# Nanobody variants against a DUF6894 domain-containing protein

The target was a DUF6894 domain-containing protein from Hyphomicrobiales.

Target sequence: MPRYYFNTRLDDELIADPDGEELRDPDRAWEVARAMIRELLKTEGGGDALLSAIIEVTDDEGEIVLEFPFAEAILDMPDESTTRH

Starting nanobody binder, numbered sequentially along the chain: EVQLVESGGGVVQPGGSLRLSCAASGFLSRFNRLYWYRQAAGIERELIASITSGGRTNYVDSVKGRFTISRDNSENTMYLQMNSLRAEDTGLYYCTAFELRREGPGVLRYNKYWGQGTLVTVSS

The two are predicted to dock like this:
């Protein structure tokens, strides 16, 4: 199975994933990236700083196969105080 | 545990200058971003300046050209140089530090730390 690396970019810095994860295809990588962000945000909001962060998923050749902005995961999260039909 | 301690506040006349310091109990280089906030009486805290680990700065319009944020990793201290002070700059000034780090496979964590504040009063 291909291996994907889930790096996080914030400002001028890259927080590298040295291990990676073997996944069947990029759709699975998308779900892993989304889950990483949603799990991070479950505790308390990180404020505006986290809105500018991005997960950059790379393959074994170092090519970016997916970029997942934190803002996309935040906008998809249900808001308990304003949940409506 | 991270502790941030502000100092350098005081009473100054309009047009005067002050330099605030924010000393960290650990390595300042661990923080992705450092900030200065201020709070006037009866108003919400206002972010006024930020600096990244790479040294890139941002300011709100009301302080641009008058205030300068800087960091000295060797002293584990962040500074705010405030020039051309005005009455509306009066308030309690806080430093904060933000870090985002990887704690393991698939695990990210963030932390935000606050100082206790130092008072700046601009009055004639």
């Amino acid at each position: 199975m291909p291996r994907y690396y889930f790096n996080t970019r914030l400002d001028d810095e890259l927080i590298a994933d040295p291990d990676g994860e073997e996944l069947r295809d990029p759709d699975r990588a998308w779900e892993v990236a989304r889950a990483m962000i949603r799990e991070l945000l479950k505790t308390e909001g990180g404020g505006d700083a986290l809105l500018s962060a991005i997960i950059e998923v790379t393959d074994d050749e170092g090519e970016i196969v997916l970029e997942f902005p934190f803002a996309e995961a935040i906008l998809d999260m249900p808001d308990e105080s304003t949940t409506r039909h | 545990e991270v502790q941030l301690v502000e100092s350098g506040g005081g009473v100054v006349q309009p047009g005067g200058s002050l330099r605030l310091s924010c000393a960290a109990s650990g390595f300042l280089s661990r923080f992705n971003r450092l900030y200065w906030y201020r709070q006037a009486a009866g108003i919400e805290r206002e972010l006024i300046a930020s600096i990244t680990s790479g040294g890139r700065t941002n300011y709100v319009d009301s302080v641009k050209g008058r205030f300068t944020i800087s960091r000295d990793n060797s002293e584990n201290t962040m500074y705010l140089q405030m020039n051309s002070l005005r009455a509306e700059d009066t308030g309690l000034y806080y430093c904060t530090a933000f870090e985002l780090r990887r704690e393991g496979p698939g695990v990210l964590r963030y932390n935000k730390y606050w100082g206790q504040g130092t008072l700046v009063t601009v009055s004639s």

All structures and binding outcomes were computed, and none was measured.

## T52N and S53A

The first design changed the binder's CDR2, where Thr52 lay against target Asp11 and hydrogen-bonded to Asp12, and Ser53 hydrogen-bonded to target Glu13. After T52N and S53A, the binder was predicted to bind far more loosely than the start. It could not be placed reliably on the target. Losing the hydroxyl groups that faced this acidic stretch may have been responsible, and the starting design was retained.

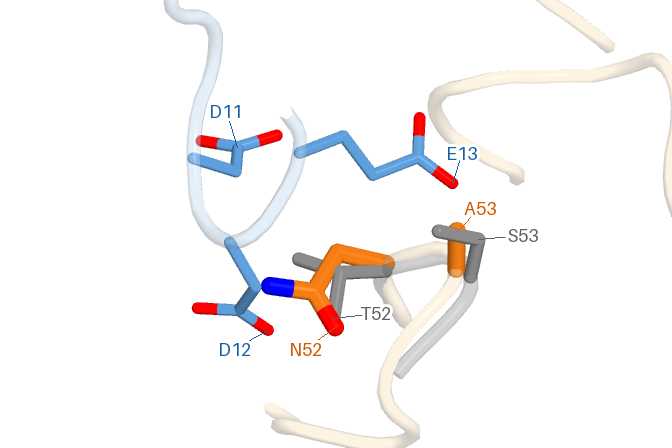
T52N and S53A overlaid on the earlier pose, with old side chains in gray, new ones in orange, and target Asp11, Asp12 and Glu13 in blue. In every panel, a dashed line is a polar contact in that particular model; the discussion ignores those that don't recur across predictions.

## L100R and L108W

In CDR3, binder Leu100 contacted target Leu10, Ile15 and Leu50, while binder Leu108 rested on target Met36 and Leu40. Swapping in L100R and L108W greatly weakened predicted binding, and no dependable complex emerged. A charge among hydrophobic side chains, or a bulky indole against the target helix, could each explain the loss.

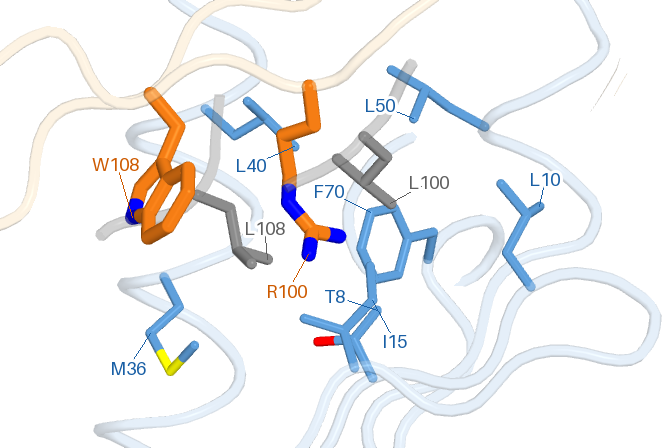
L100R and L108W overlaid on the earlier pose, with target Leu10, Ile15, Met36, Leu40 and Leu50.

## R30K and R102Y

Binder Arg30 had no lasting contact, whereas binder Arg102 lay along target Asp17 and Pro18 and formed salt bridges with Asp17 and Asp19. Relative to the start, R30K with R102Y was predicted to strongly disfavor complex formation. The binding mode became uncertain. Tyrosine's neutral, rigid ring may have suited the acidic loop poorly, although its effect was not isolated.

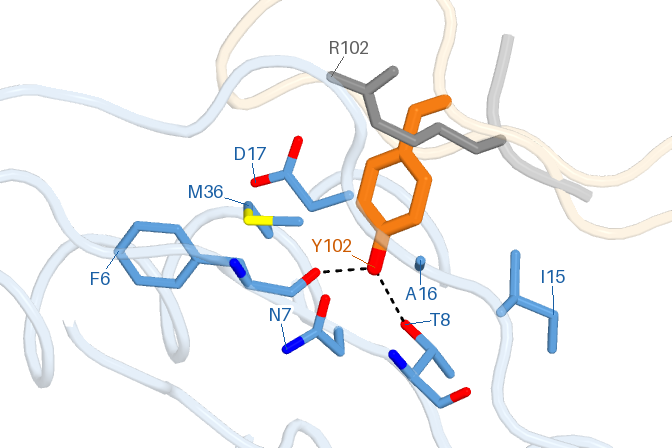
R102Y with target Phe6, Ile15, Ala16, Asp17 and Met36.

## R109K and K112D

Binder Arg109 only grazed target Leu40, and binder Lys112 had no consistent partner. For the variant carrying R109K and K112D, predicted binding was stronger than that of the start. Lys109 brushed target Leu40 and Glu44, and Asp112 made no stable contact, so the contacts did not explain the gain. This became the best design so far, and both swaps were carried forward.

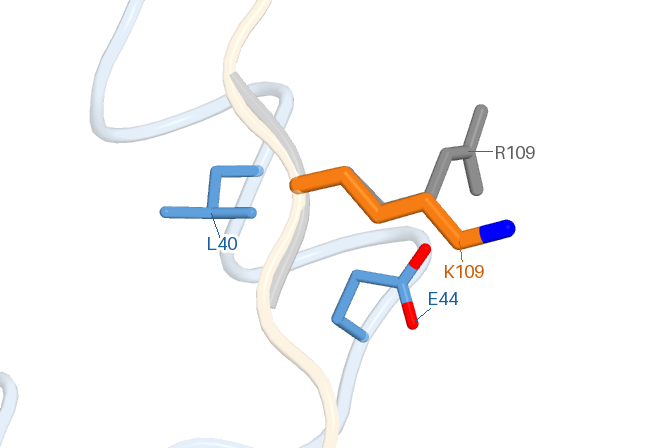
R109K with target Leu40 and Glu44.

## T52I and S53G

In the best design so far, binder Thr52 rested on target Asp11, and binder Ser53 hydrogen-bonded to target Glu13. With T52I and S53G, computed binding worsened sharply. Ile52 still met Asp11, but Gly53 lost the hydrogen bond and hardly reached Glu13. That loss, a more flexible backbone or a nonpolar group beside a carboxylate may have contributed.

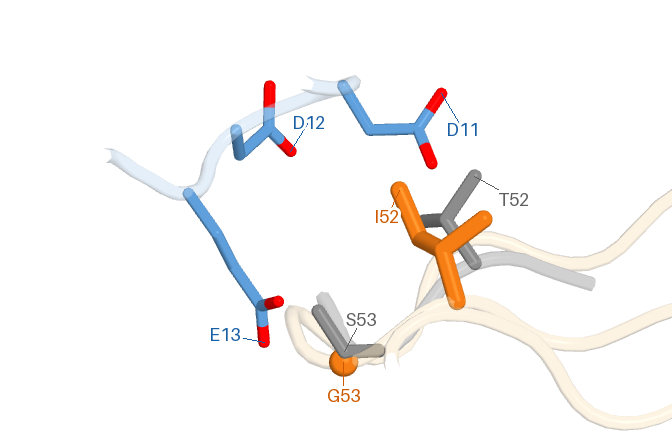
T52I and S53G with target Asp11, Asp12 and Glu13.

## R56A and R101N

Binder Arg56 formed a salt bridge with target Asp12, and binder Arg101 lightly touched target Ile15. Modelling suggested that R56A with R101N severely hindered recognition of the target. Neither new residue held a contact, and binder Leu100 lost its packing against target Leu10. The missing salt bridge was a plausible cause, though both swaps removed positive charge near an acidic surface.

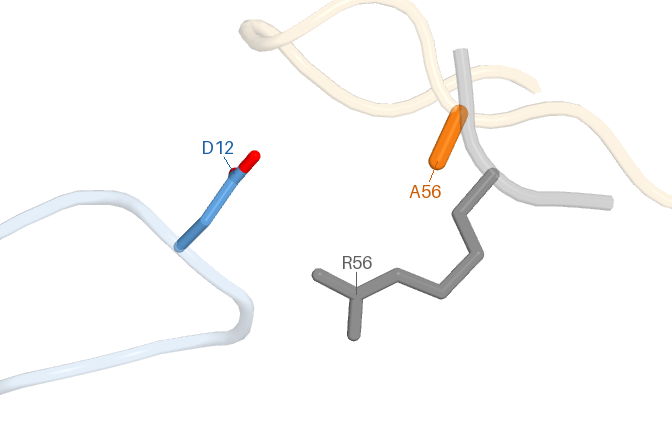
R56A with target Asp12.

## Y35F and L108F

Binder Tyr35 made glancing contact with target Ala49, while binder Leu108 sat against target Met36 and Leu40. After Y35F and L108F, the binder was expected to bind much more loosely than the best design so far. Its position on the target was unresolved. The Tyr35 hydroxyl may have mattered more than its contacts implied, or a flat ring at 108 may have fitted the helix less well than leucine.

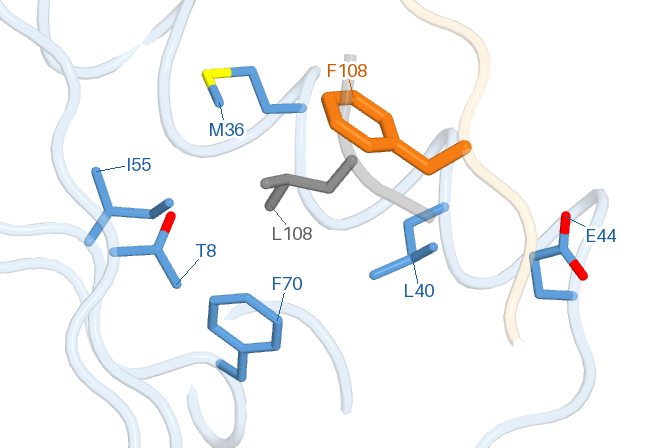
L108F overlaid on the earlier pose, with target Thr8, Met36, Leu40 and Phe70.

## T52Y and R102K

This design replaced binder Thr52, next to target Asp11, and binder Arg102, paired with target Asp17 and Asp19. Together, T52Y and R102K markedly weakened modelled binding, leaving no trustworthy view of the new contacts. Tyrosine may have crowded Asp11. Lysine kept the charge but lacked arginine's broad guanidinium group, which can bridge neighboring carboxylates.

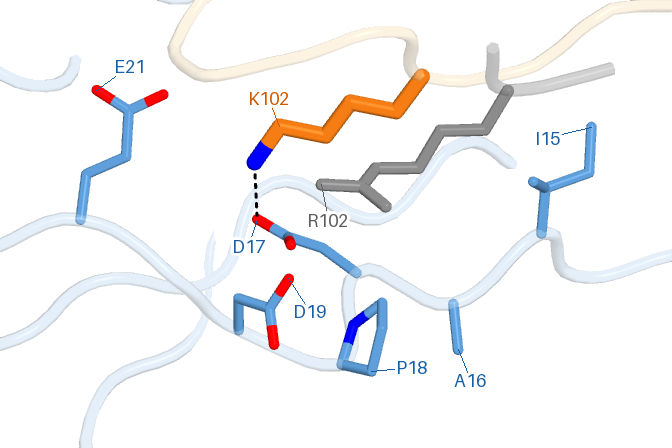
R102K with target Asp17, Pro18, Asp19 and Glu21.

## N32G and R101Y

Binder Asn32, in CDR1, lay against target Leu10 and hydrogen-bonded to Glu13, while binder Arg101 skimmed target Ile15. Relative to the best design so far, N32G with R101Y was predicted to make complex formation far less favorable. No clear bound arrangement was found. Glycine removed a side chain that served both packing and hydrogen bonding, a likely cost, but the tyrosine could also have interfered.

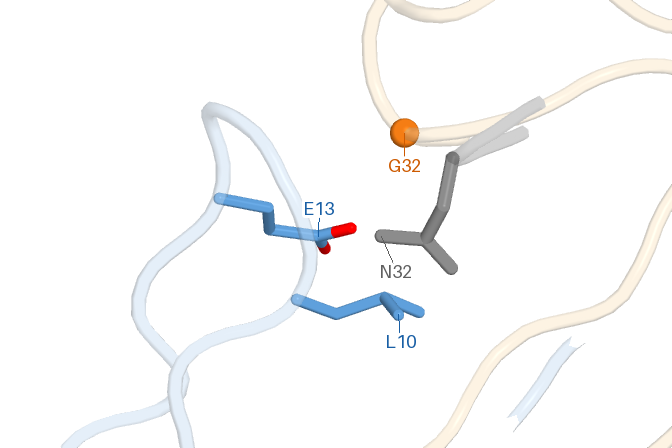
N32G with target Leu10 and Glu13.

## Y35K and Y110R

Binder Tyr35 just reached target Ala49. Binder Tyr110 contacted target Glu44, Gly45 and Leu50 and hydrogen-bonded to the Gly45 backbone. For the Y35K and Y110R variant, computed binding was far weaker than that of the best design so far, and its placement was unreliable. Both swaps exchanged an aromatic ring for a flexible, charged chain, which at 110 probably packed poorly against the target loop and Leu50.

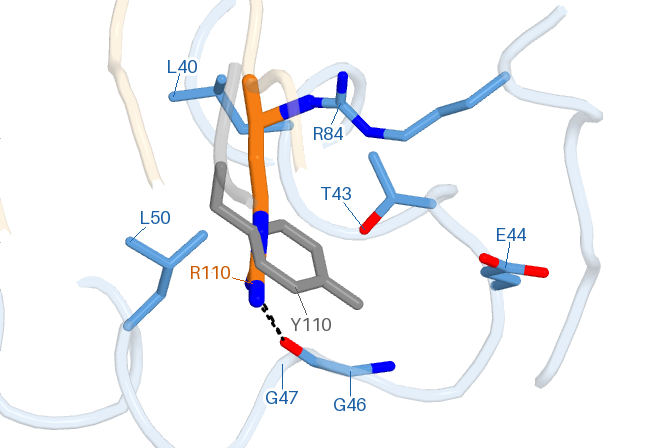
Y110R with target Leu40, Thr43, Glu44, Gly46 and Leu50.

## S53N and F98Y

Binder Ser53 hydrogen-bonded to target Glu13, and binder Phe98 nestled against target Leu10, Ala49 and Leu50. With S53N and F98Y, predicted binding worsened greatly, and no well-defined complex was obtained. The added hydroxyl at 98 may have lacked a partner in this nonpolar patch, or asparagine may have been too long to reproduce serine's bond.

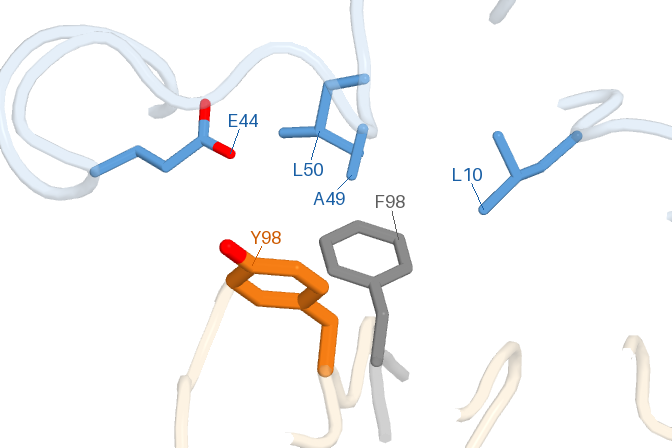
F98Y with target Leu10, Glu44, Ala49 and Leu50.

## R102F and G106W

Binder Arg102 engaged the target loop from Asp17 to Asp19, and binder Gly106 made marginal contact with target Met36. The model suggested that R102F with G106W substantially hindered recognition. The new contacts could not be established. Tryptophan may have been too large for a glycine site, while phenylalanine offered the target aspartates no charge.

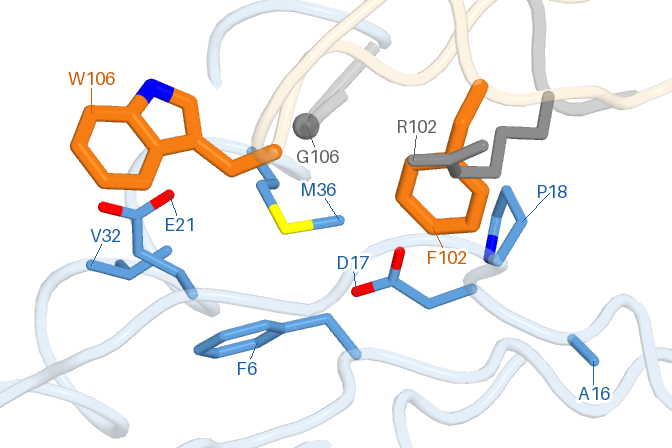
R102F and G106W with target Asp17, Pro18, Glu21, Val32 and Met36.

## R102L and Y110F

Binder Arg102 formed salt bridges with target Asp17 and Asp19, and binder Tyr110 met target Glu44, Gly45 and Leu50. After R102L and Y110F, the binder was predicted to bind more tightly, and both swaps joined the best design so far.

Phe110 lacked the hydrogen bond to Gly45 but packed more widely, adding target Leu40, Thr43 and Gly46. Leu102 kept only packing against Asp17. Elsewhere, binder Arg33 gained a salt bridge with target Asp48, and binder Leu100 no longer lay against target Leu50. The broader packing at 110 may have outweighed the lost salt bridges, which were evidently dispensable in this combination.

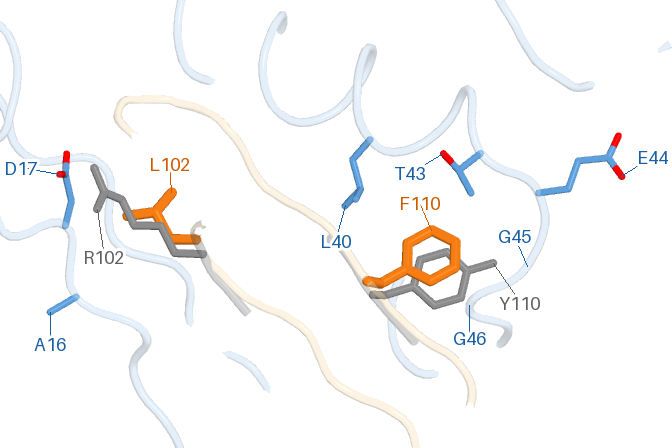
Y110F and R102L with target Asp17, Leu40, Thr43, Glu44, Gly45 and Gly46.

## S53H and F98V

Binder Ser53 still hydrogen-bonded to target Glu13, and binder Phe98 now covered target Gly46 as well as Leu10, Ala49 and Leu50. Against the best design so far, S53H with F98V was computed to heavily disfavor the complex, and no convincing binding mode remained. Valine was probably too short to fill the patch, and histidine may have been too bulky beside Glu13.

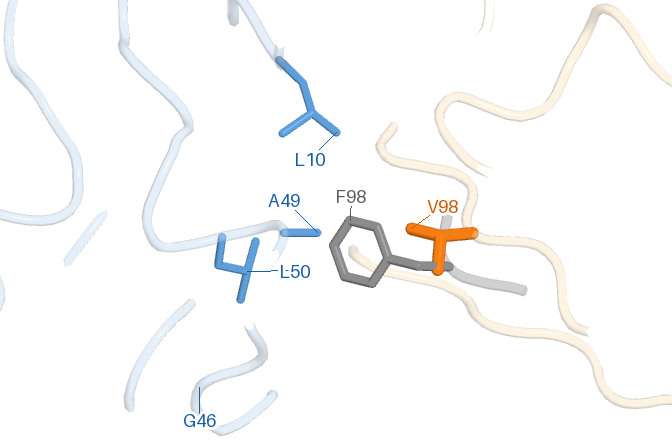
F98V with target Leu10, Gly46, Ala49 and Leu50.

## L102R and G106S

Binder Leu102 rested on target Asp17, and binder Gly106 grazed target Met36. For the variant with L102R and G106S, predicted binding was stronger than that of the best design so far, and both swaps were kept.

The restored Arg102 regained its packing against target Pro18 and its salt bridges with Asp17 and Asp19. Ser106 hydrogen-bonded to target Glu21 and settled against Met36. Each supplied a partner for acidic target residues, so either or both could have produced the gain.

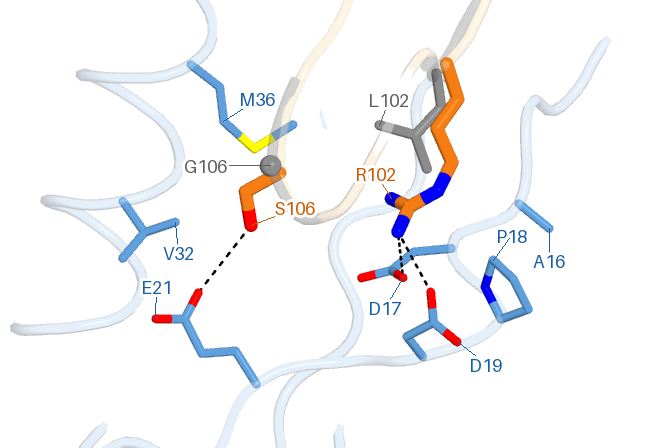
L102R and G106S with target Asp17, Pro18, Asp19, Glu21 and Met36.

## F98Q and R101Q

Binder Phe98 contacted target Leu10, Gly46, Ala49 and Leu50, while binder Arg101 brushed target Ile15. With F98Q and R101Q, modelled binding worsened by a wide margin. The complex was poorly defined, and neither swap was kept. A polar amide was probably a poor substitute for the ring at 98, although every design that replaced Arg101 also fared badly.

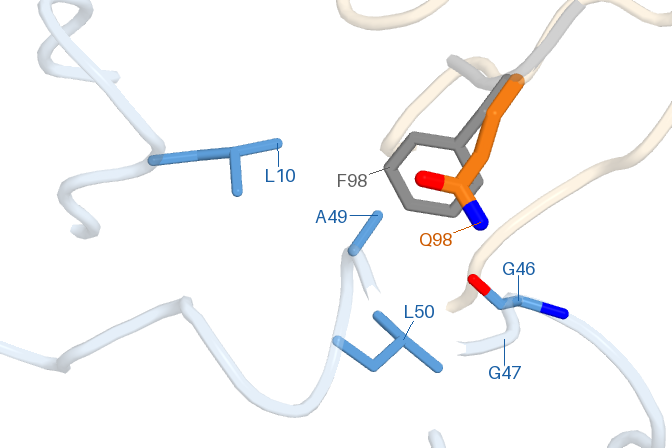
F98Q overlaid on the earlier pose, with target Leu10, Gly46, Ala49 and Leu50.

## G106S, R109K, Y110F and K112D together

The best design overall had this sequence: EVQLVESGGGVVQPGGSLRLSCAASGFLSRFNRLYWYRQAAGIERELIASITSGGRTNYVDSVKGRFTISRDNSENTMYLQMNSLRAEDTGLYYCTAFELRREGPSVLKFNDYWGQGTLVTVSS

It differed from the start by G106S, R109K, Y110F and K112D and was predicted to bind far better, with moderate confidence in the interface. In this complex, binder Tyr35 also hydrogen-bonded to target Asp48, and binder Asp112 to the backbone of target Gly46.

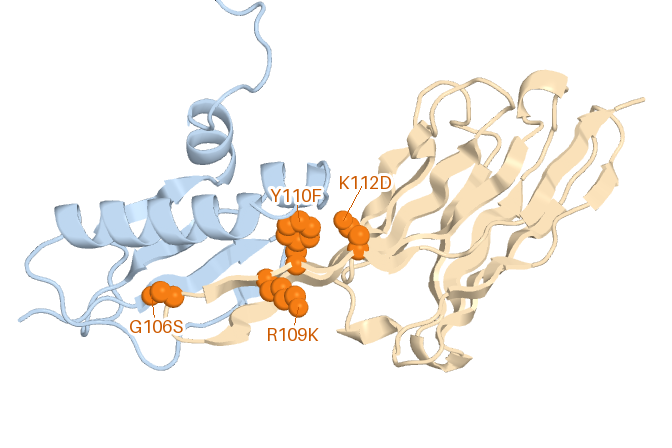
The whole final complex, with the target in pale blue, the binder in pale orange and side chains that differ from the start as orange spheres.

## What the predictions favored

The predictions favored a close-fitting hydrophobic center supplied by the binder's CDR3. Phe98 covered target Leu10, Ala49 and Leu50, and Leu100 met target Leu10 and Ile15. Leu108 lay on the target helix at Met36 and Leu40, and Phe110 spanned target Leu40, Leu50 and the loop from Thr43 to Gly46.

Around that center, they favored positive or polar partners for the target's acids. Binder Arg33 paired with target Asp11 and Asp48, binder Arg56 with target Asp11 and Asp12, and binder Arg102 with target Asp17 and Asp19, although leucine at 102 was tolerated alongside Y110F. Small polar binder residues suited the remaining sites: Thr52 at target Asp11, Asn32 and Ser53 at target Glu13, and Ser106 at target Glu21.

Because swaps came in pairs, individual liabilities remained inferences. The predictions argued against charged, polar or undersized replacements in the binder's hydrophobic center, against bulky rings at binder positions 52, 53, 102, 106 and 108, and against removing the polar partners of target Asp12 and Glu13.